Student: The target is a phosphopantetheine-binding protein from Kineosporiaceae, or possibly one domain of it: MTATTFALPDLMNLLARVGLPAAERTDDPSLTLTDIGLDSLAFLQLQTLLQQQHGVSIDESEEAADYPLGRLVELVNSSAEQEVSQP

The starting design is an antibody Fv: VH: QVQLVQSGAEVKKPGSSVKVSCKASGGSFSKLAFSWVRQAPGQGLEWMGGILLIVNNANYAQKFQGRVTITADESTSTAYMELSSLRSEDTAVYYCARIYFELDLSSGGFTVALDIWGQGTTVTVSS VL: QSALTQPASVSASPGQSITISCTGTSSDIGRYNSVSWYQQHPGKAPKLLIFDVSKRPSGVSHRFSGSKSGNTASLTISGLQAEDEADYYCSSRGWGGIFVFGTGTKVTVL

Modelled complex:
């Protein structure tokens, strides 16, 4: 089975479901969730979507909202790789 | 049921700070979320900011960024709002309110509202 | 960050119905189904009347109903009573801030 790599556009699609305006969509992985305007309620929604769709649990602390978006993409990919390698 | 009781009225001089408290009773404090809303005389409601304890994070309206600090103390079941560099236009009634929120895992729906309000704290800023 | 737009005042006679509009943007009312309405009597704290556009908390009369279409939400008060004379505020989520409030509507019962 080939695992589909999660990419920054996939994160932008999840953020759109959480309320991200089209104008705030970005290709810059160095920006943070805070930079694009994510508040604490939207962050809780994002955590729920990531858990439901990718089995990923990101840190509930405000530090995760200040990670570069590219790091968040890497966290999702790392969780997917670990889940696949654990039969 | 959950009740929110705020600290008493304050009279302050321009340039000083005020810290208003909001004590919660009748519920689990660690799962609480609070907003602070102010109302100047004869004016409407204005959201200032809030804190969600489950993520231990505060968010502020841009108008108040840099002047407002919102914190909570679990040991006393009390939330706080501190407003610095006071001006006469900061004269208002300051309310705390519980943010009720619910994530619907099956539909992805998200309920949010201010369902329980404190009695308000009058802050008067005058020379 | 702009307040949601409400009419400044609405008046009607007892027993009539009134509707209060609340107009926002595609970044708040048009984006979220999180519209709430609050009633505030003079000198009192606001009280939640409606949440999630149209739901009533326990203890709120079914005379209060809510709806939205596009970027505009509405509160309807049917069977208007003297105690309904108060200020009414809508609110919604907005991107980049947790809440935005409406400008407020004074309801007068004639």
């Amino acid at each position: 089975m080939t695992a589909t790599t999660f990419a920054l556009p996939d994160l932008m699609n999840l953020l759109a479901r959480v309320g991200l305006p089209a104008a705030e969509r970005t290709d810059d992985p160095s920006l943070t969730l805070t930079d694009i305007g994510l508040d604490s309620l939207a962050f809780l929604q994002l955590q729920t979507l990531l858990q439901q769709q990718h089995g990923v649990s990101i840190d509930e602390s405000e530090e995760a909202a200040d990670y570069p978006l590219g790091r968040l993409v890497e966290l999702v990919n790392s969780s997917a790789e670990q889940e696949v390698s654990q039969p | 049921q959950v009740q929110l009781v705020q600290s008493g009225a304050e009279v302050k001089k321009p340039g000083s700070s005020v810290k208003v408290s909001c004590k919660a009773s009748g519920g689990s404090f660690s799962k609480l979320a609070f907003s602070w809303v102010r109302q100047a005389p004869g004016q409407g409601l204005e959201w200032m900011g809030g804190i969600l304890l489950i993520v231990n994070n505060a968010n502020y309206a841009q108008k108040f960024q840099g002047r407002v600090t919102i914190t909570a103390d679990e040991s006393t079941s009390t939330a706080y709002m501190e407003l610095s560099s006071l001006r006469s236009e900061d004269t208002a009634v300051y309310y705390c309110a519980r943010i009720y929120f619910e994530l619907d895992l099956s539909s992805g729906g998200f309920t949010v509202a201010l369902d329980i309000w404190g009695q308000g704290t009058t802050v008067t800023v005058s020379s | 960050q702009s307040a949601l737009t409400q009419p400044a005042s609405v008046s009607a006679s007892p027993g009539q119905s009134i509707t209060i509009s609340c107009t926002g943007t595609s970044s708040d009312i048009g984006r979220y189904n999180s519209v709430s309405w609050y009633q505030q009597h003079p000198g009192k704290a606001p009280k939640l009347l409606i949440f999630d556009v149209s739901k009533r908390p326990s203890g709120v009369s079914h005379r209060f109903s809510g709806s939205k279409s596009g970027n505009t939400a509405s509160l309807t008060i049917s069977g208007l009573q003297a105690e309904d004379e108060a200020d009414y505020y809508c609110s919604s989520r907005g991107w980049g801030g947790i809440f935005v409030f409406g400008t407020g509507t004074k309801v007068t019962v004639l």

How does it sit?

Tutor: Every structure and binding outcome here is a computational prediction, not a measurement. Numbering runs sequentially along each chain; binder residues carry VH or VL, and unlabelled ones are the target's.

The Fv covers a helical stretch and neighbouring loops. VH Leu52, Phe101, Phe110 and Val112, with VL Ile98, surround Leu41. VH Asn57 and Asn59 hydrogen-bond to Ser40, and VL Arg93 to Gln45. VL Trp95 lies across Val18 to Pro21, Gly37, Leu38 and Ala42, and hydrogen-bonds to the Ile36 backbone. This design is our initial template, the running best against which each round is judged.

Student: Does VL Trp95Thr favour binding or disfavour it?

Tutor: The prediction disfavours it. No reliable pose emerges, so I can only infer that threonine is too small to span the loops that tryptophan covers.

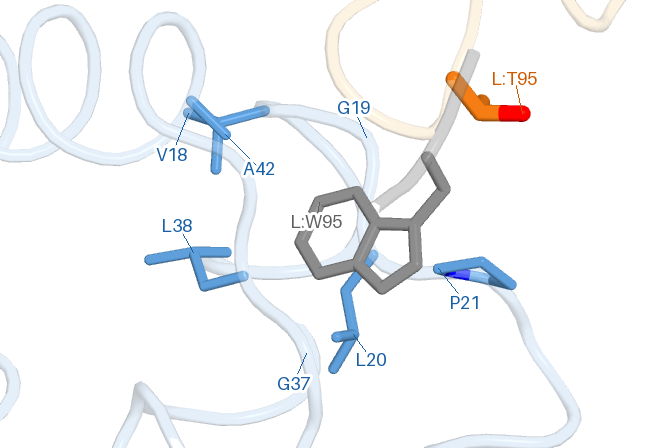
VL Trp95Thr near Val18, Gly19 and Leu38, with the old side chain gray, the new one orange and target residues blue. Dashes in these pictures mark polar contacts in a single prediction; only those that persist from model to model count as bonds in the text.

Student: Does VH Asn57Tyr damage the interface?

Tutor: No, predicted binding holds. Tyrosine trades the Ser40 hydrogen bond for one to the Leu38 backbone and rests against Asp39, Ser40 and Phe43. VL Arg93 exchanges its Gln45 bond for an Asp39 salt bridge and contact with Leu41. The trades seem to cancel, and the template stays.

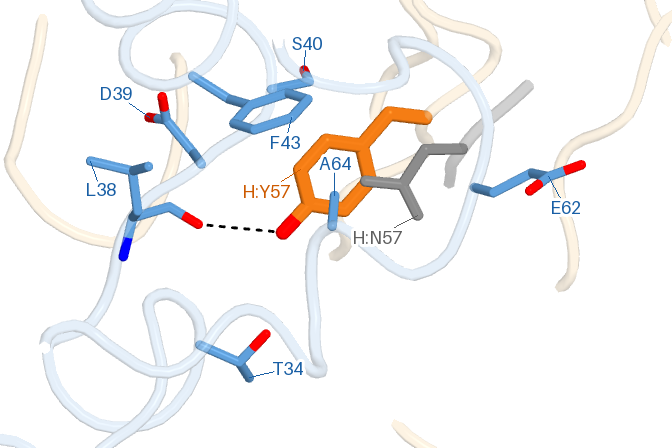
VH Asn57Tyr beside Leu38, Asp39, Ser40 and Phe43.

Student: Is VL Trp95Phe predicted to improve on the template?

Tutor: No, it is a large step backward, with no dependable pose. Aromaticity alone seems insufficient: phenylalanine lacks tryptophan's breadth and the ring NH that can bond to Ile36.

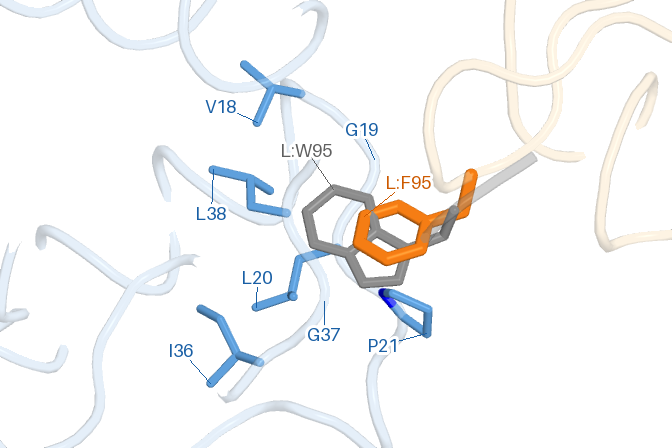
VL Trp95Phe near Val18, Pro21 and Ile36.

Student: What does VH Phe110Met do to binding?

Tutor: It strengthens predicted binding and becomes the template. Methionine keeps phenylalanine's contacts with Leu41 and Gln45, while the VH Gly108 backbone gains a hydrogen bond to Gln45. Perhaps the flexible side chain lets the loop settle better.

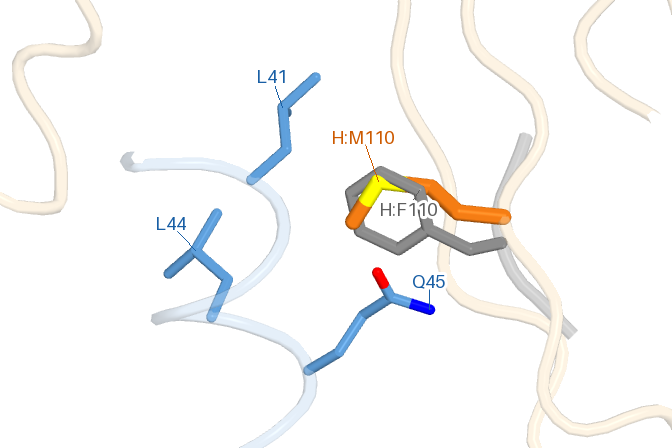
VH Phe110Met beside Leu41, Leu44 and Gln45.

Student: Does VH Leu103Tyr strengthen or weaken the complex?

Tutor: It weakens the modelled complex. Leucine touches Gln45 and Thr48, tyrosine only Gln45. A bulky ring may fit poorly against this helix.

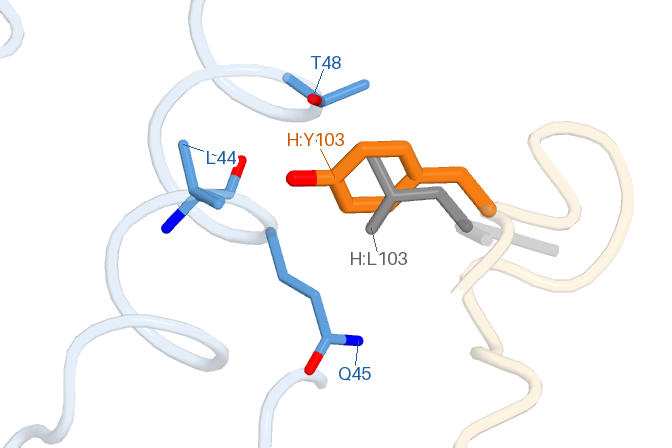
VH Leu103Tyr near Leu44, Gln45 and Thr48.

Student: With VH Met110 in place, does VH Asn57Tyr favour binding?

Tutor: It seems to make little predicted difference. Tyrosine again swaps the Ser40 bond for the Leu38 backbone, and now reaches Ala65 as well as Asp39, Ser40 and Phe43. More contact need not mean a better design, and VH Asn57 stays.

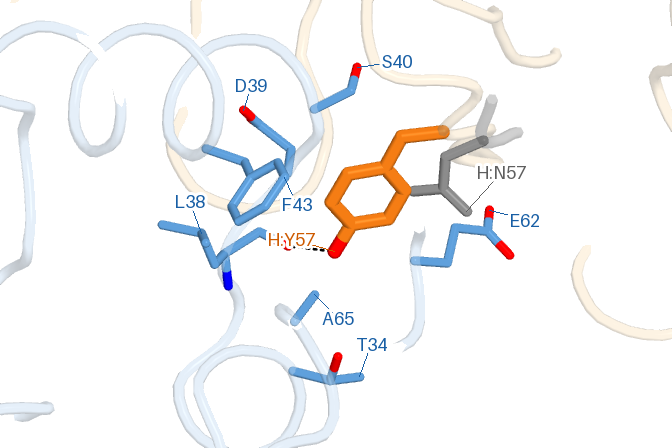
VH Asn57Tyr beside Leu38, Phe43 and Ala65.

Student: Does VL Arg93Leu harm the interface?

Tutor: Yes, predicted binding suffers badly, and the pose is uncertain. Arginine hydrogen-bonds to Gln45, which leucine's side chain cannot do.

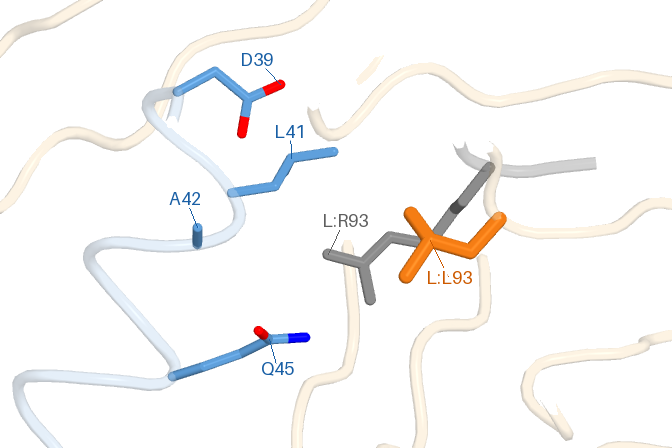
VL Arg93Leu near Asp39, Leu41 and Gln45.

Student: Is VL Arg93Glu expected to beat the template?

Tutor: No, it falls far behind, without a trustworthy pose. Glutamate is polar, but it cannot donate arginine's hydrogen bond, and nearby Asp39 may repel it.

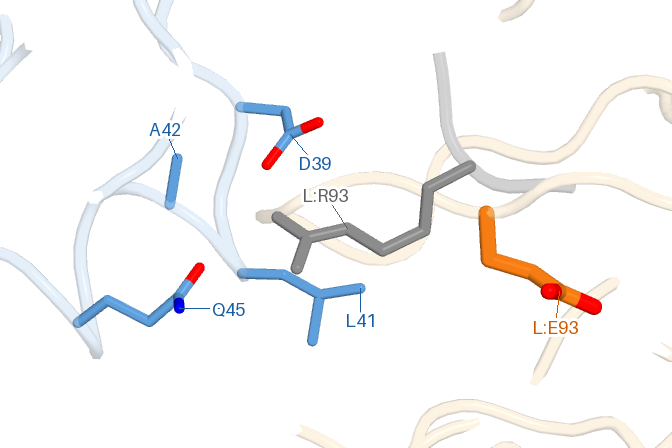
VL Arg93Glu laid onto the earlier design's pose, near Asp39 and Gln45.

Student: How does VH Leu52Phe affect binding?

Tutor: It greatly weakens predicted binding, leaving no convincing pose. Leucine nestles against Ser40 and Leu41, where a rigid ring probably lacks room.

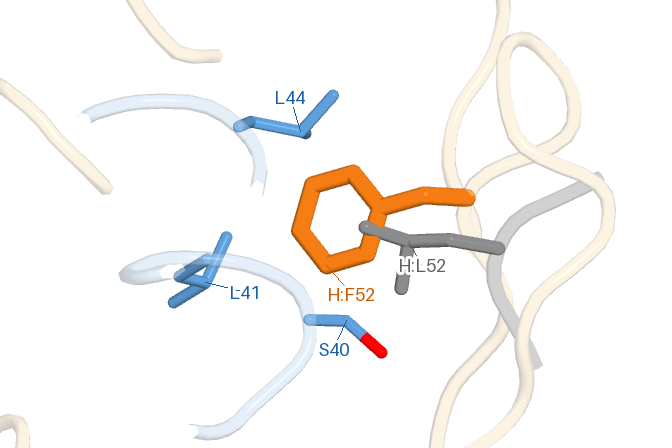
VH Leu52Phe near Ser40, Leu41 and Leu44.

Student: Does VH Phe101Asp make the complex stronger or weaker?

Tutor: Much weaker in the prediction, with no clear placement on the target. Phenylalanine covers Leu41 and Leu44, and burying a small charged group against them is presumably costly.

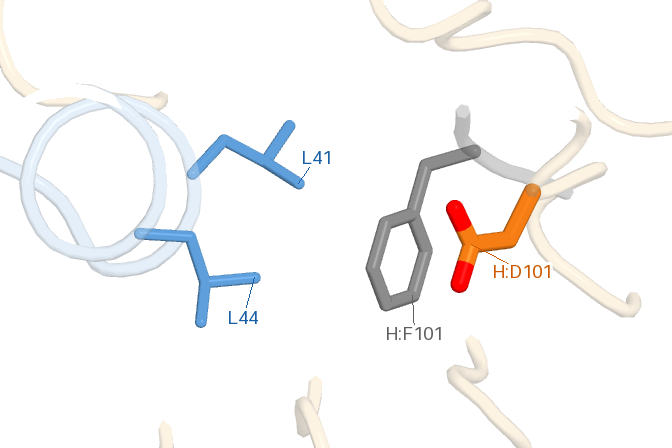
VH Phe101Asp laid onto the earlier design's pose, beside Leu41 and Leu44.

Student: Does VL Arg31Trp help or hinder binding?

Tutor: It is predicted to help, so the template takes it. Arginine touches only Gly19, whereas tryptophan spreads over Ala16, Arg17 and Gly19; VL Arg93 also gains contact with Leu41. The flat ring plausibly suits this helix end, and it removes a positive charge near Arg17.

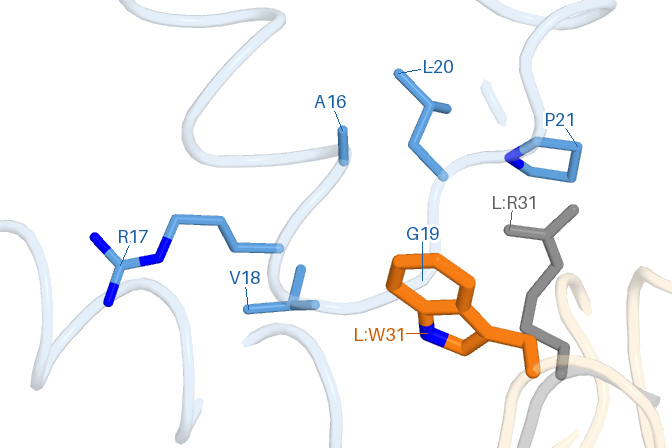
VL Arg31Trp beside Ala16, Arg17 and Gly19.

Student: Does VH Leu105Ile damage the interface?

Tutor: No, binding likely holds in the model, and the template is unchanged. Leucine only grazes Thr48 and Gln52. Isoleucine hydrogen-bonds to Gln52 through its backbone, which needs no particular side chain. VL Trp31 shifts from Ala16 to Val18 and VL Arg93 pairs with Asp39, without evident net benefit.

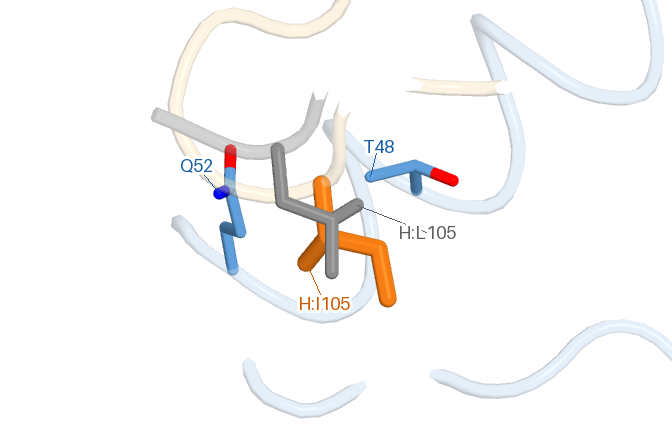
VH Leu105Ile near Thr48 and Gln52.

Student: Is VL Arg93His a predicted improvement?

Tutor: No, a major setback, with no reliable pose. Arginine both leans on Leu41 and bonds to Gln45. Histidine can donate a hydrogen bond but is shorter and mostly neutral. Taken with leucine and glutamate, this suggests that reach and positive charge matter here.

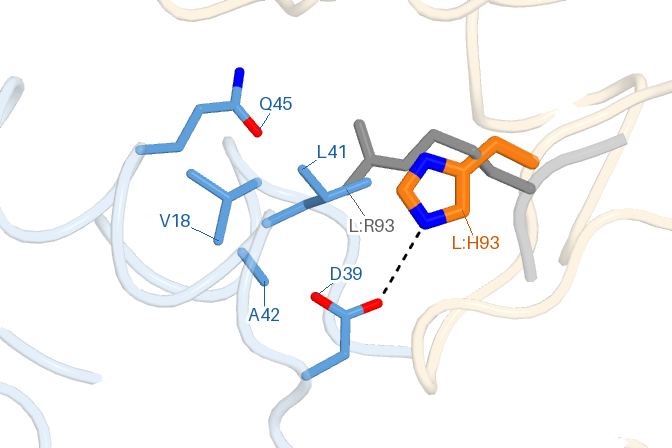
VL Arg93His near Asp39, Leu41 and Gln45.

Student: What does VL Ser27Pro do to binding?

Tutor: It weakens predicted binding. Both residues merely brush Pro21, so direct contact doesn't explain it. VL Tyr32 gains Gly19, but VL Trp31 loses Ala16 and VH Val55 loses Leu44. Proline's rigid backbone may disturb the loop.

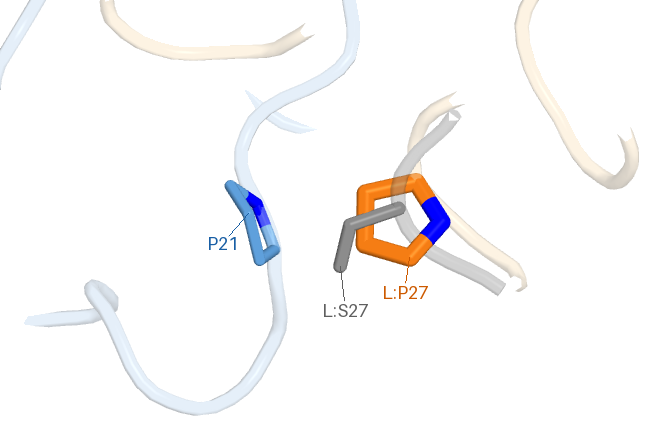
VL Ser27Pro near Pro21.

Student: Does VH Met110Asp strengthen or weaken the complex?

Tutor: It is computed to weaken it. Aspartate gives up methionine's contact with Leu41 and scarcely reaches Gln45. The VH Gly108 bond also goes, and a new salt bridge between VL Arg93 and Asp39 does not compensate. This spot apparently prefers a longer, nonpolar side chain.

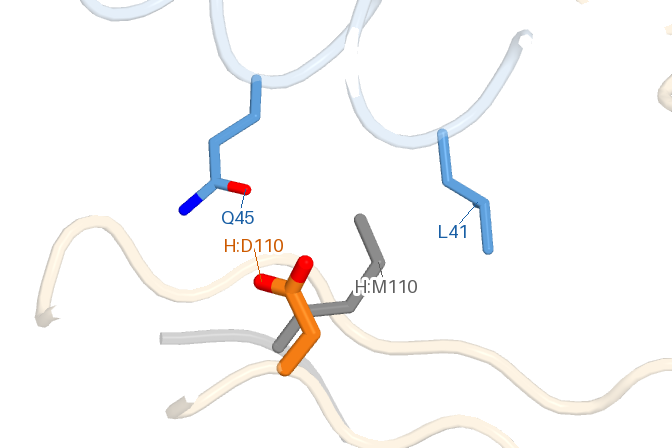
VH Met110Asp beside Leu41 and Gln45.

Student: Does VL Ile98Met favour binding or disfavour it?

Tutor: The prediction favours it, and it joins the template. Methionine keeps isoleucine's contacts with Asp39 and Leu41 and adds a hydrogen bond from its backbone to Asp39. Leu41 gains VL Phe99 as a neighbour while losing VH Val112. An unbranched side chain may ease this repacking.

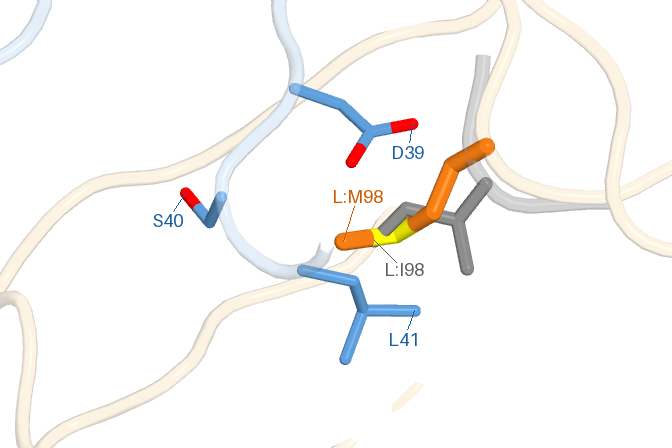
VL Ile98Met beside Asp39, Ser40 and Leu41.

Student: Does VH Leu103Val hurt the interface?

Tutor: No, expected binding is about level, so leucine stays. Here leucine touches Gln45, while valine touches Thr48 instead. Unlike tyrosine, either modest aliphatic side chain seems to fit.

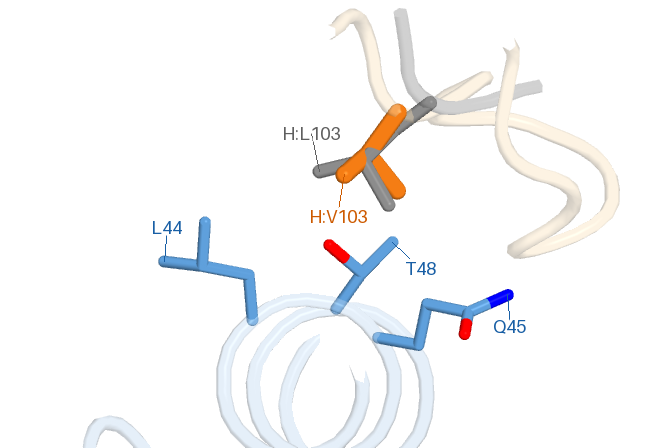
VH Leu103Val near Gln45 and Thr48.

Student: Is VL Tyr32Leu predicted to improve on the template?

Tutor: No, it is a step backward. Tyrosine only skims Val18 and Gly19, whereas leucine sits against Val18. VL Trp31 loses Gly19 but gains hydrogen bonds to the Ala16 and Arg17 backbones, and VL Ser27 meets Pro21. These contacts don't readily explain the decline.

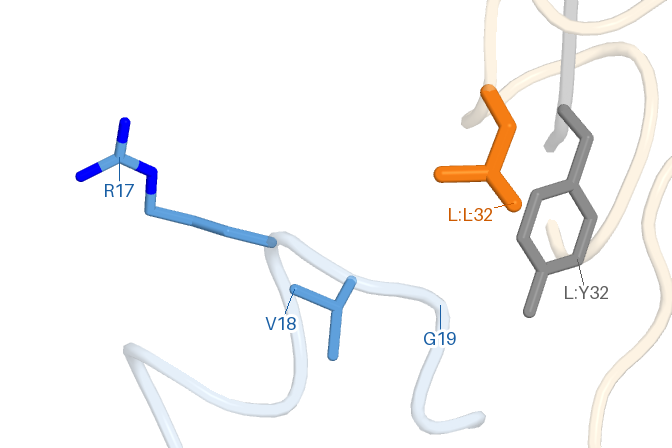
VL Tyr32Leu near Arg17, Val18 and Gly19.

Student: Which design comes out best overall?

Tutor: The template carrying VH Phe110Met, VL Arg31Trp and VL Ile98Met. It is predicted to be far better than the start, though confidence in its interface is only moderate. Its sequence is: VH: QVQLVQSGAEVKKPGSSVKVSCKASGGSFSKLAFSWVRQAPGQGLEWMGGILLIVNNANYAQKFQGRVTITADESTSTAYMELSSLRSEDTAVYYCARIYFELDLSSGGMTVALDIWGQGTTVTVSS VL: QSALTQPASVSASPGQSITISCTGTSSDIGWYNSVSWYQQHPGKAPKLLIFDVSKRPSGVSHRFSGSKSGNTASLTISGLQAEDEADYYCSSRGWGGMFVFGTGTKVTVL

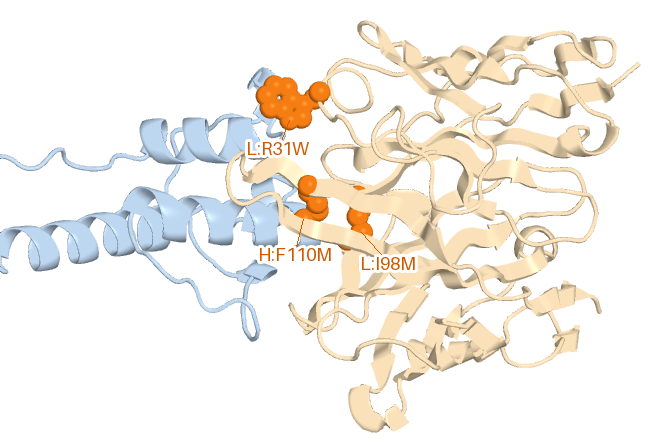
The whole final complex, with the target pale blue, the binder pale orange and side chains that differ from the start as orange spheres.

Student: So what does this target want from a binder?

Tutor: The predictions favour a snug, nonpolar surround for Leu41 and Leu44: leucine at VH 52, phenylalanine at VH 101, and flexible methionine at VH 110 and VL 98. They favour tryptophan at VL 95 across the loops and at VL 31 by Arg17 and Gly19, and arginine at VL 93 for Gln45. Hydrogen bonds from VH Asn59 to Ser40, and from the binder's backbone to Asp39, Gln45 and Gln52, complete the modelled interface.

VH 57 tolerates tyrosine, VH 103 valine and VH 105 isoleucine. The predictions argue against acidic residues beside Leu41, aromatic rings at VH 52 or VH 103, proline at VL 27, leucine at VL 32, and shrinking VL Trp95 or VL Arg93.